Student: What is the starting design, and how does it sit on its target?

The target, a DUF86 domain-containing protein from Bacillota: MYGRCDDINNLNIDLLQQKSTDIIYARKLLNKYAKIPIRAFLADETVISAANYQLIVAIEAAQNICNHLAARVAKKAPTSYSDCYLILRDEGIISDELGSSLAKMAKFRNLLVHKYGNIDNAIVYNIISSGQLDYFNLFLEAVKKLVEE

The starting antibody Fv, numbered sequentially along each chain: VH: DVQLQESGPSLVKPSQTLSLTCSVTGDSVRRGRWSWIRKFPGNRLEYMGYVGYKGNTYYNPSLKSRISITRDTSKNQYYLDLNSVTTEDTATYYCANNNKNYWGQGTLVTVSA VL: DIVLTQSPATLSVTPGNSVSLSCRASQSVKEFLHWYQQKSHESPRLLIKFATQLESGIPSRFSGSGSGTDFTLSINSVETEDFGMYFCQQRKTENWTFGGGTKLEIK

A model of the two together, with the target as the first chain:
Amino acid sequence: MYGRCDDINNLNIDLLQQKSTDIIYARKLLNKYAKIPIRAFLADETVISAANYQLIVAIEAAQNICNHLAARVAKKAPTSYSDCYLILRDEGIISDELGSSLAKMAKFRNLLVHKYGNIDNAIVYNIISSGQLDYFNLFLEAVKKLVEE
Amino acid sequence: DVQLQESGPSLVKPSQTLSLTCSVTGDSVRRGRWSWIRKFPGNRLEYMGYVGYKGNTYYNPSLKSRISITRDTSKNQYYLDLNSVTTEDTATYYCANNNKNYWGQGTLVTVSA
Amino acid sequence: DIVLTQSPATLSVTPGNSVSLSCRASQSVKEFLHWYQQKSHESPRLLIKFATQLESGIPSRFSGSGSGTDFTLSINSVETEDFGMYFCQQRKTENWTFGGGTKLEIK
């Protein structure tokens, strides 16, 4: 072993646990909103706002985990939010598909936070209802494997 | 710059174990997925498996009972052990990291009595 | 296992002409399809990653297209250095597989 397993010993377990919990809770609420028929969802501004917020919470929590792993495990500084997931992919921490999907989600976060016009809320509904939230579960499973080993 | 170099015997007898070493310079075997890939005489490529972060492995199911891929992070090397070889295991063997596009030059291993 | 079927098996071309090589997957691999060139006695050389992205240092006469199950590698104005074997590889599943190859040879 190069010296010791310092990469793993330097992980902030409390951070990882906190952000994992944020993702799990956000997914719980988003799954609830995804059960609302699309017409009712699009007609309810309160539900739309809640869904947008919870999606941002999940994306940012995953980003915080990614940034931590890139720094402590990969020893690399991402050049962008999406690049962080590509770094984890290239180091073999996450799969090609997971890395690509989370990188796309990181780019979508900018639309949720910084877009000054109306976002197409049908896109948000599609994300929460089409199984794309499962990528967060796969990410948390990869993090759990890393911590447990 | 990163270099991968295969080393080991060029001739192995049937029923023996084929053992190869990949020496890595310019990057650490501690990180990433470090693979073995072989090319048969008919130009068919086969992905054999990898050793990854913390020593986790994946093996091609067709080889699972015969293959072992390991690493030594202190030497910055990783290894292929292929048990019970036959003449059908004659191939050029490459070490590689496909996610980072690293390839060794390849080493021909002939299995013959 | 995801089977990749490359066609044609052999393609004869006069330098300067353009060609297209086909790779068909037995099930969807989305964009997780990569193209390699391999010349005699050399290691494989990555040309195209993720179906369409040209690898750094690869000439722009190479391009990739497709997604899902049908993929194409195109070489615009083939040069003498382009002759050799071409392989597709899928990385959608952990059991990475290669196509059987297309030999590009001088006509």

Tutor: All structures and binding effects here are computed, not measured. The antibody lies against a largely helical surface. Heavy-chain Tyr53 rests on the target's Ile8, Val73 and Leu146, while heavy-chain Gly32 and Lys100 engage its Glu91. The light chain meets target Asp96, Glu97 and Lys104. Each mutant is compared with the template, the best design so far.

Student: Does heavy-chain R33H with light-chain F32L enhance binding?

Tutor: No, predicted binding falls sharply. Heavy-chain Arg33 lies against target Gly92, and light-chain Phe32 against target Asp96, Glu97 and Ser100. The mutant has no reliable placement, and neither mutation can be blamed individually.

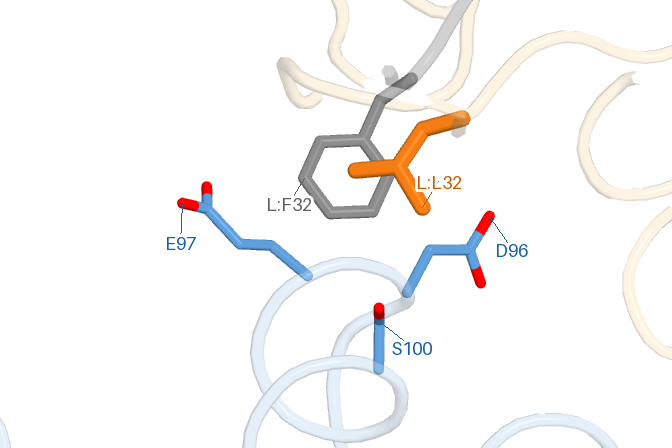
Light-chain F32L beside target Asp96, Glu97 and Ser100, with the old side chain gray, the new one orange and target residues blue. In every panel, a dashed line is a polar contact in that particular model; the description keeps to bonds found in a majority of the models.

Student: Does light-chain K30G weaken the interaction?

Tutor: Yes, the predicted interaction is far weaker. Lys30 in CDR-L1 forms a salt bridge with target Glu97 and a hydrogen bond with target Tyr135. Glycine can supply neither, which probably explains why the mutant finds no settled position.

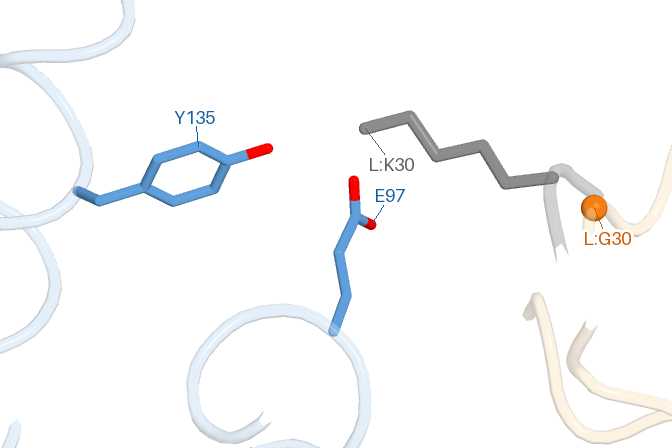
Light-chain K30G with target Glu97 and Tyr135.

Student: Is heavy-chain S28G an upgrade over the template?

Tutor: No, it's a predicted downgrade, with an uncertain pose. Ser28 only grazes target Tyr2, so contacts explain little. Glycine may make CDR-H1 too flexible.

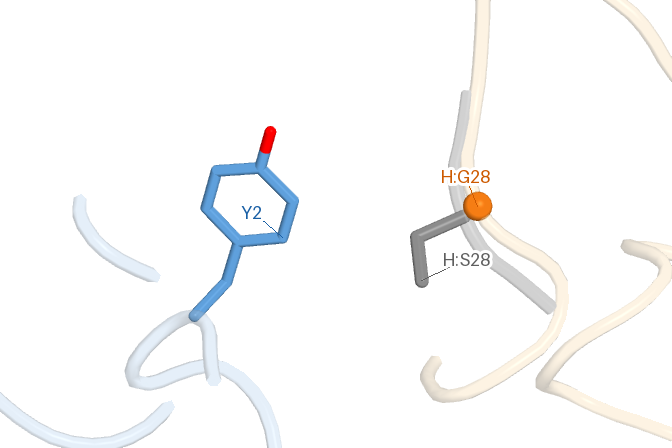
Heavy-chain S28G near target Tyr2.

Student: Does light-chain F32R enhance binding?

Tutor: No, it is predicted to reduce binding greatly, leaving no dependable pose. Arginine might seem suited to target Asp96 and Glu97, but the phenylalanine's nonpolar packing against them apparently matters more than an added positive charge.

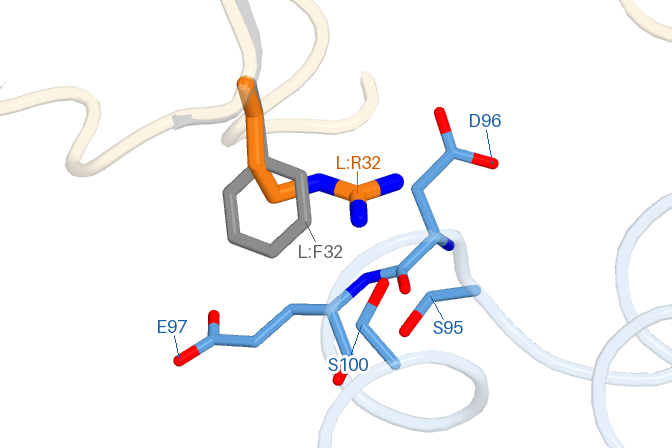
Light-chain F32R, laid onto the template's pose, with target Asp96, Glu97 and Ser100.

Student: Do heavy-chain S28T, R33Y and N99D together weaken the interaction?

Tutor: Yes, it weakens in the prediction, and the placement becomes unclear. Asn99 in CDR-H3 touches target Asp90 and hydrogen-bonds to target Asp96, so aspartate there could be repelled. But the residues touching target Tyr2 and Gly92 change too, leaving the cause open.

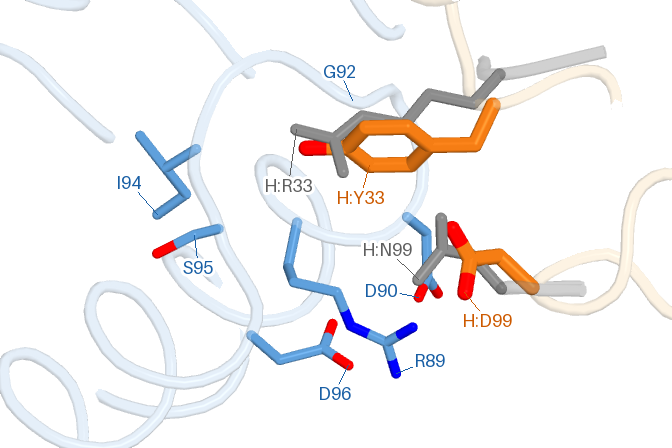
Heavy-chain N99D and R33Y near target Asp90, Gly92 and Asp96.

Student: Is heavy-chain N56H an upgrade?

Tutor: Yes, it's a predicted upgrade and becomes the template. Asn56 in CDR-H2 has no lasting contact, whereas histidine brushes target Lys145. Heavy-chain Tyr53 gains packing with target Ile93, and heavy-chain Lys100 no longer sits near the similarly charged target Lys76, though heavy-chain Arg31 loses packing with target Glu91. The benefit may be largely indirect.

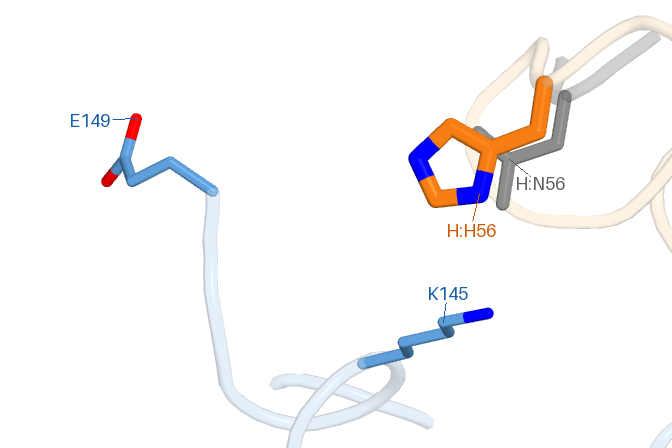
Heavy-chain N56H with target Lys145 and Glu149.

Student: Does heavy-chain G52D enhance binding?

Tutor: No, modelled binding drops. Gly52 has no regular partner, and the aspartate only skims target Lys145 without forming a salt bridge. Heavy-chain Lys100 gains contact with target Asp90, but neighbouring the mutation, heavy-chain Tyr53 loses target Val73. In this pose the new charge may earn too little in return.

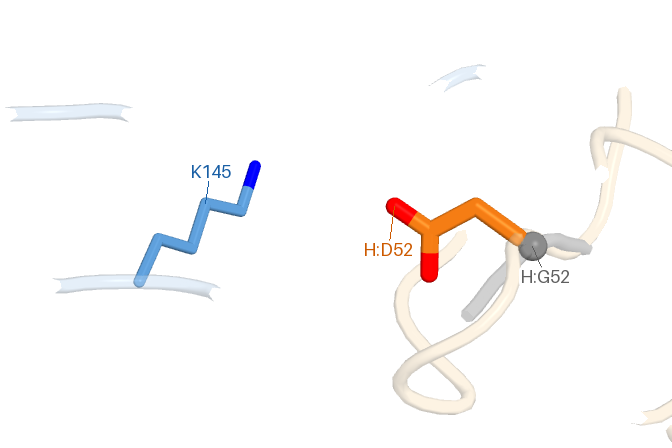
Heavy-chain G52D near target Lys145.

Student: Does heavy-chain Y58F with light-chain F32L and E55Q weaken the interaction?

Tutor: No, it is predicted to tighten, and all three are carried forward. Heavy-chain position 58 and light-chain position 55 make no sustained contact before or after. Light-chain Leu32 keeps nonpolar packing against target Asp96 and Glu97 but gives up Ser100. Light-chain Arg91 now leans on target Asp96, and light-chain Lys92 trades its salt bridge with target Glu97 for packing. No single mutation earns the credit, but leucine, also present in the first mutant, is evidently tolerable here.

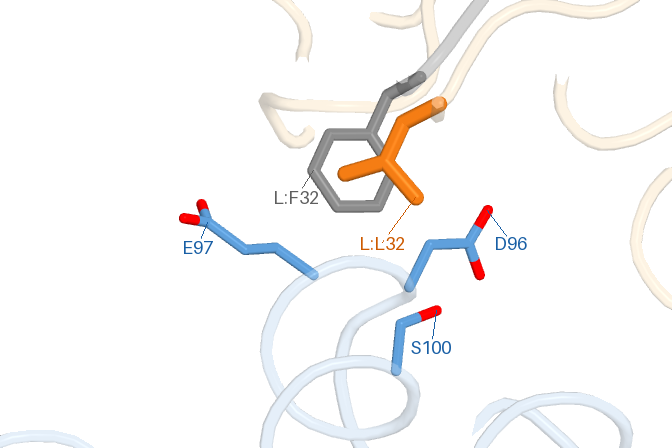
Light-chain F32L with target Asp96, Glu97 and Ser100.

Student: Is heavy-chain Y53D an upgrade?

Tutor: No, it's a large predicted downgrade, with no trustworthy pose. The tyrosine in CDR-H2 covers target Val73, Gly92, Ile93 and Leu146. A short, charged aspartate is probably a poor match for that greasy patch.

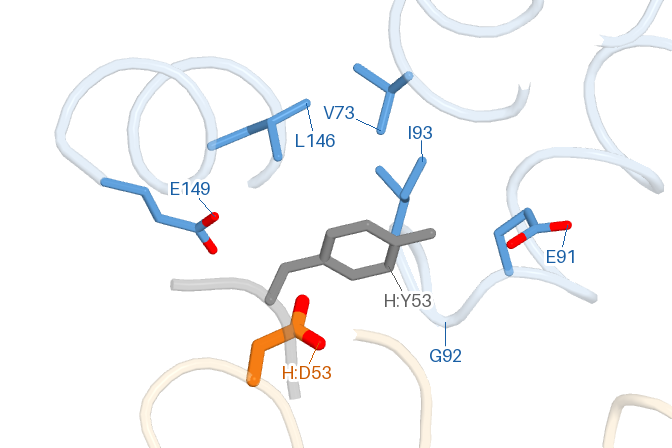
Heavy-chain Y53D with target Val73, Gly92, Ile93 and Leu146.

Student: Does heavy-chain R30T combined with G52D enhance binding?

Tutor: Yes, it enhances predicted binding, giving a new template. Arg30, initially paired with target Asp7, has no stable contact by now, and neither does threonine. The pose shifts, and Asp52 forms a salt bridge with target Lys145. Heavy-chain Tyr53 exchanges target Val73 for Lys145, while heavy-chain Arg31 gains a salt bridge, and Gly32 a backbone hydrogen bond, with target Glu91. Since G52D alone fares worse on an earlier template, its value seems to depend on context.

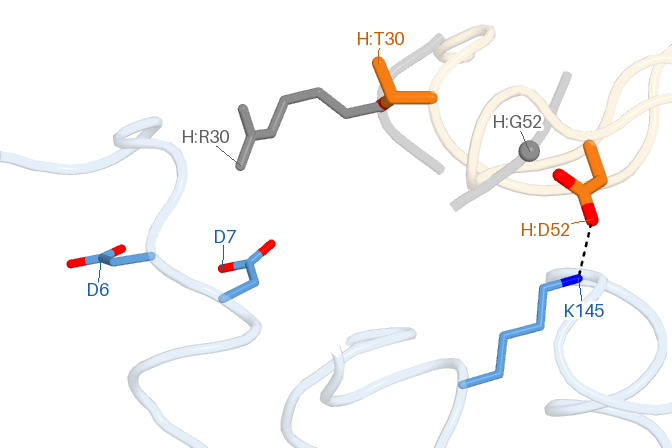
Heavy-chain R30T and G52D with target Asp6, Asp7 and Lys145.

Student: Does heavy-chain R31H weaken the interaction?

Tutor: Yes, the computed interaction is much weaker. Arginine's salt bridge with target Glu91 becomes a hydrogen bond from the shorter, mostly neutral histidine. Heavy-chain Tyr53 also loses target Lys145, and light-chain His34 and Phe50 lose target Asp96 and Leu86, respectively. That suggests the charge pair steadies both chains.

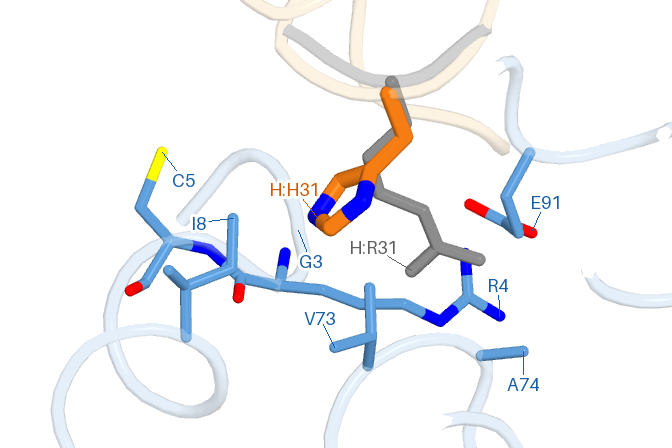
Heavy-chain R31H with target Val73, Ala74 and Glu91.

Student: Is heavy-chain Y53W an upgrade?

Tutor: No, it's a steep predicted downgrade. Tryptophan keeps target Gly92, Ile93 and Leu146, adds Val73 and hydrogen-bonds to the Gly92 backbone, but loses Lys145. Although heavy-chain Lys54 gains a salt bridge with target Glu149, those from heavy-chain Arg31 to target Glu91 and heavy-chain Asp52 to target Lys145 disappear. The larger ring probably displaces its neighbours.

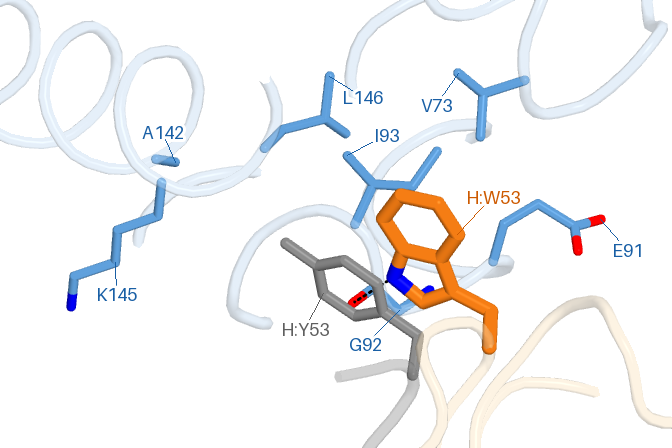
Heavy-chain Y53W with target Val73, Gly92, Ile93, Lys145 and Leu146.

Student: Does light-chain H34Y enhance binding?

Tutor: Yes, predicted binding improves, and this becomes the template. Both side chains hydrogen-bond to target Asp96 from CDR-L1. Heavy-chain Asn99 gains packing with target Asp90, while heavy-chain Arg33 loses a hydrogen bond to the target's Gly92 backbone. Tyrosine's longer reach may suit the aspartate, but the contacts don't settle it.

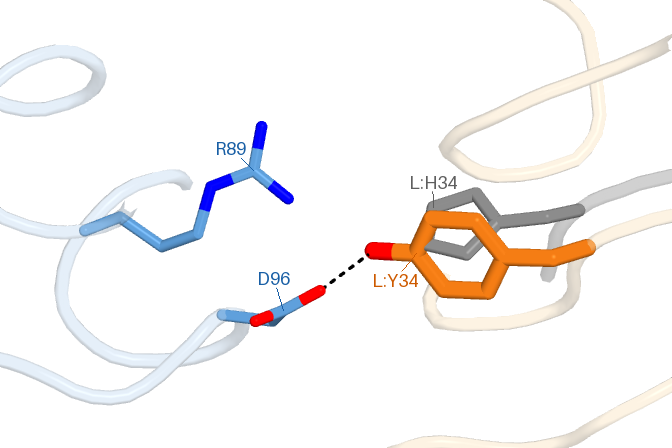
Light-chain H34Y with target Arg89 and Asp96.

Student: Does heavy-chain S28W weaken the interaction?

Tutor: No, it is essentially unaffected in the prediction, so the template stays. Neither serine nor tryptophan holds a contact with the target here, so the extra bulk presumably has nothing to grip.

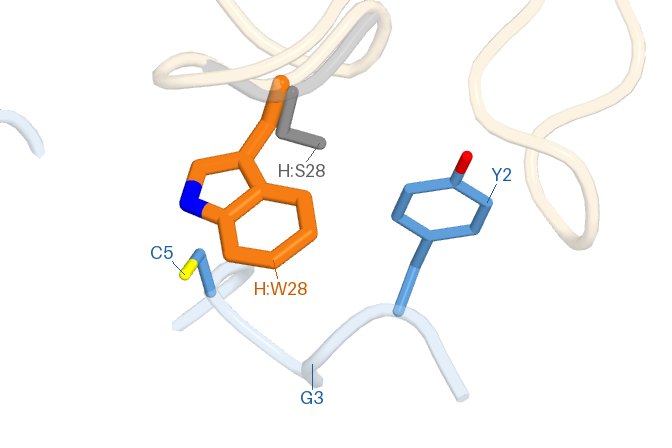
Heavy-chain S28W near target Tyr2, Gly3 and Cys5.

Student: Which design is best overall?

Tutor: The one carrying heavy-chain R30T, G52D, N56H and Y58F with light-chain F32L, H34Y and E55Q. It is predicted to bind far better than the starting design, and its interface is modelled with confidence.

Its sequence: VH: DVQLQESGPSLVKPSQTLSLTCSVTGDSVTRGRWSWIRKFPGNRLEYMGYVDYKGHTFYNPSLKSRISITRDTSKNQYYLDLNSVTTEDTATYYCANNNKNYWGQGTLVTVSA VL: DIVLTQSPATLSVTPGNSVSLSCRASQSVKELLYWYQQKSHESPRLLIKFATQLQSGIPSRFSGSGSGTDFTLSINSVETEDFGMYFCQQRKTENWTFGGGTKLEIK

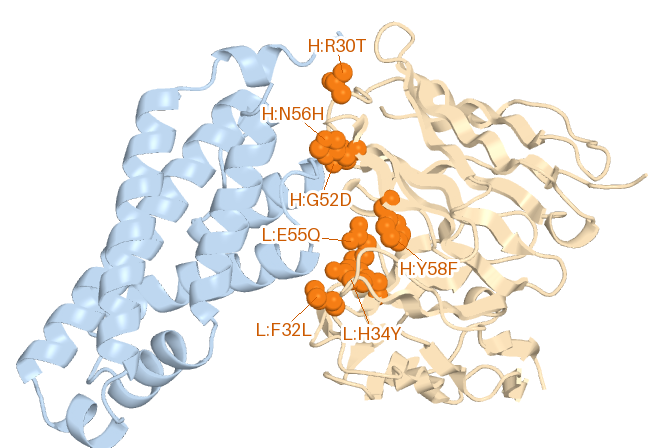
The final complex, with the target pale blue, the binder pale orange and side chains that differ from the start as orange spheres.

Student: What does this target want from a binder?

Tutor: The predictions favor a nonpolar contact supported by well-placed charges. On the heavy chain, Tyr53 covers target Gly92, Ile93 and Leu146, Arg31 and Lys100 pair with target Glu91, and Asp52 pairs with target Lys145 when the pose allows. On the light chain, they favor Lys30 for target Glu97 and Tyr135, a nonpolar residue at 32, and Tyr34 for target Asp96.

They disfavor aspartate or tryptophan at heavy-chain 53, histidine at heavy-chain 31, glycine at heavy-chain 28 or light-chain 30, and arginine at light-chain 32. An opposite charge or a bigger ring is not enough; it seems to help only where it fits without disturbing neighbouring contacts.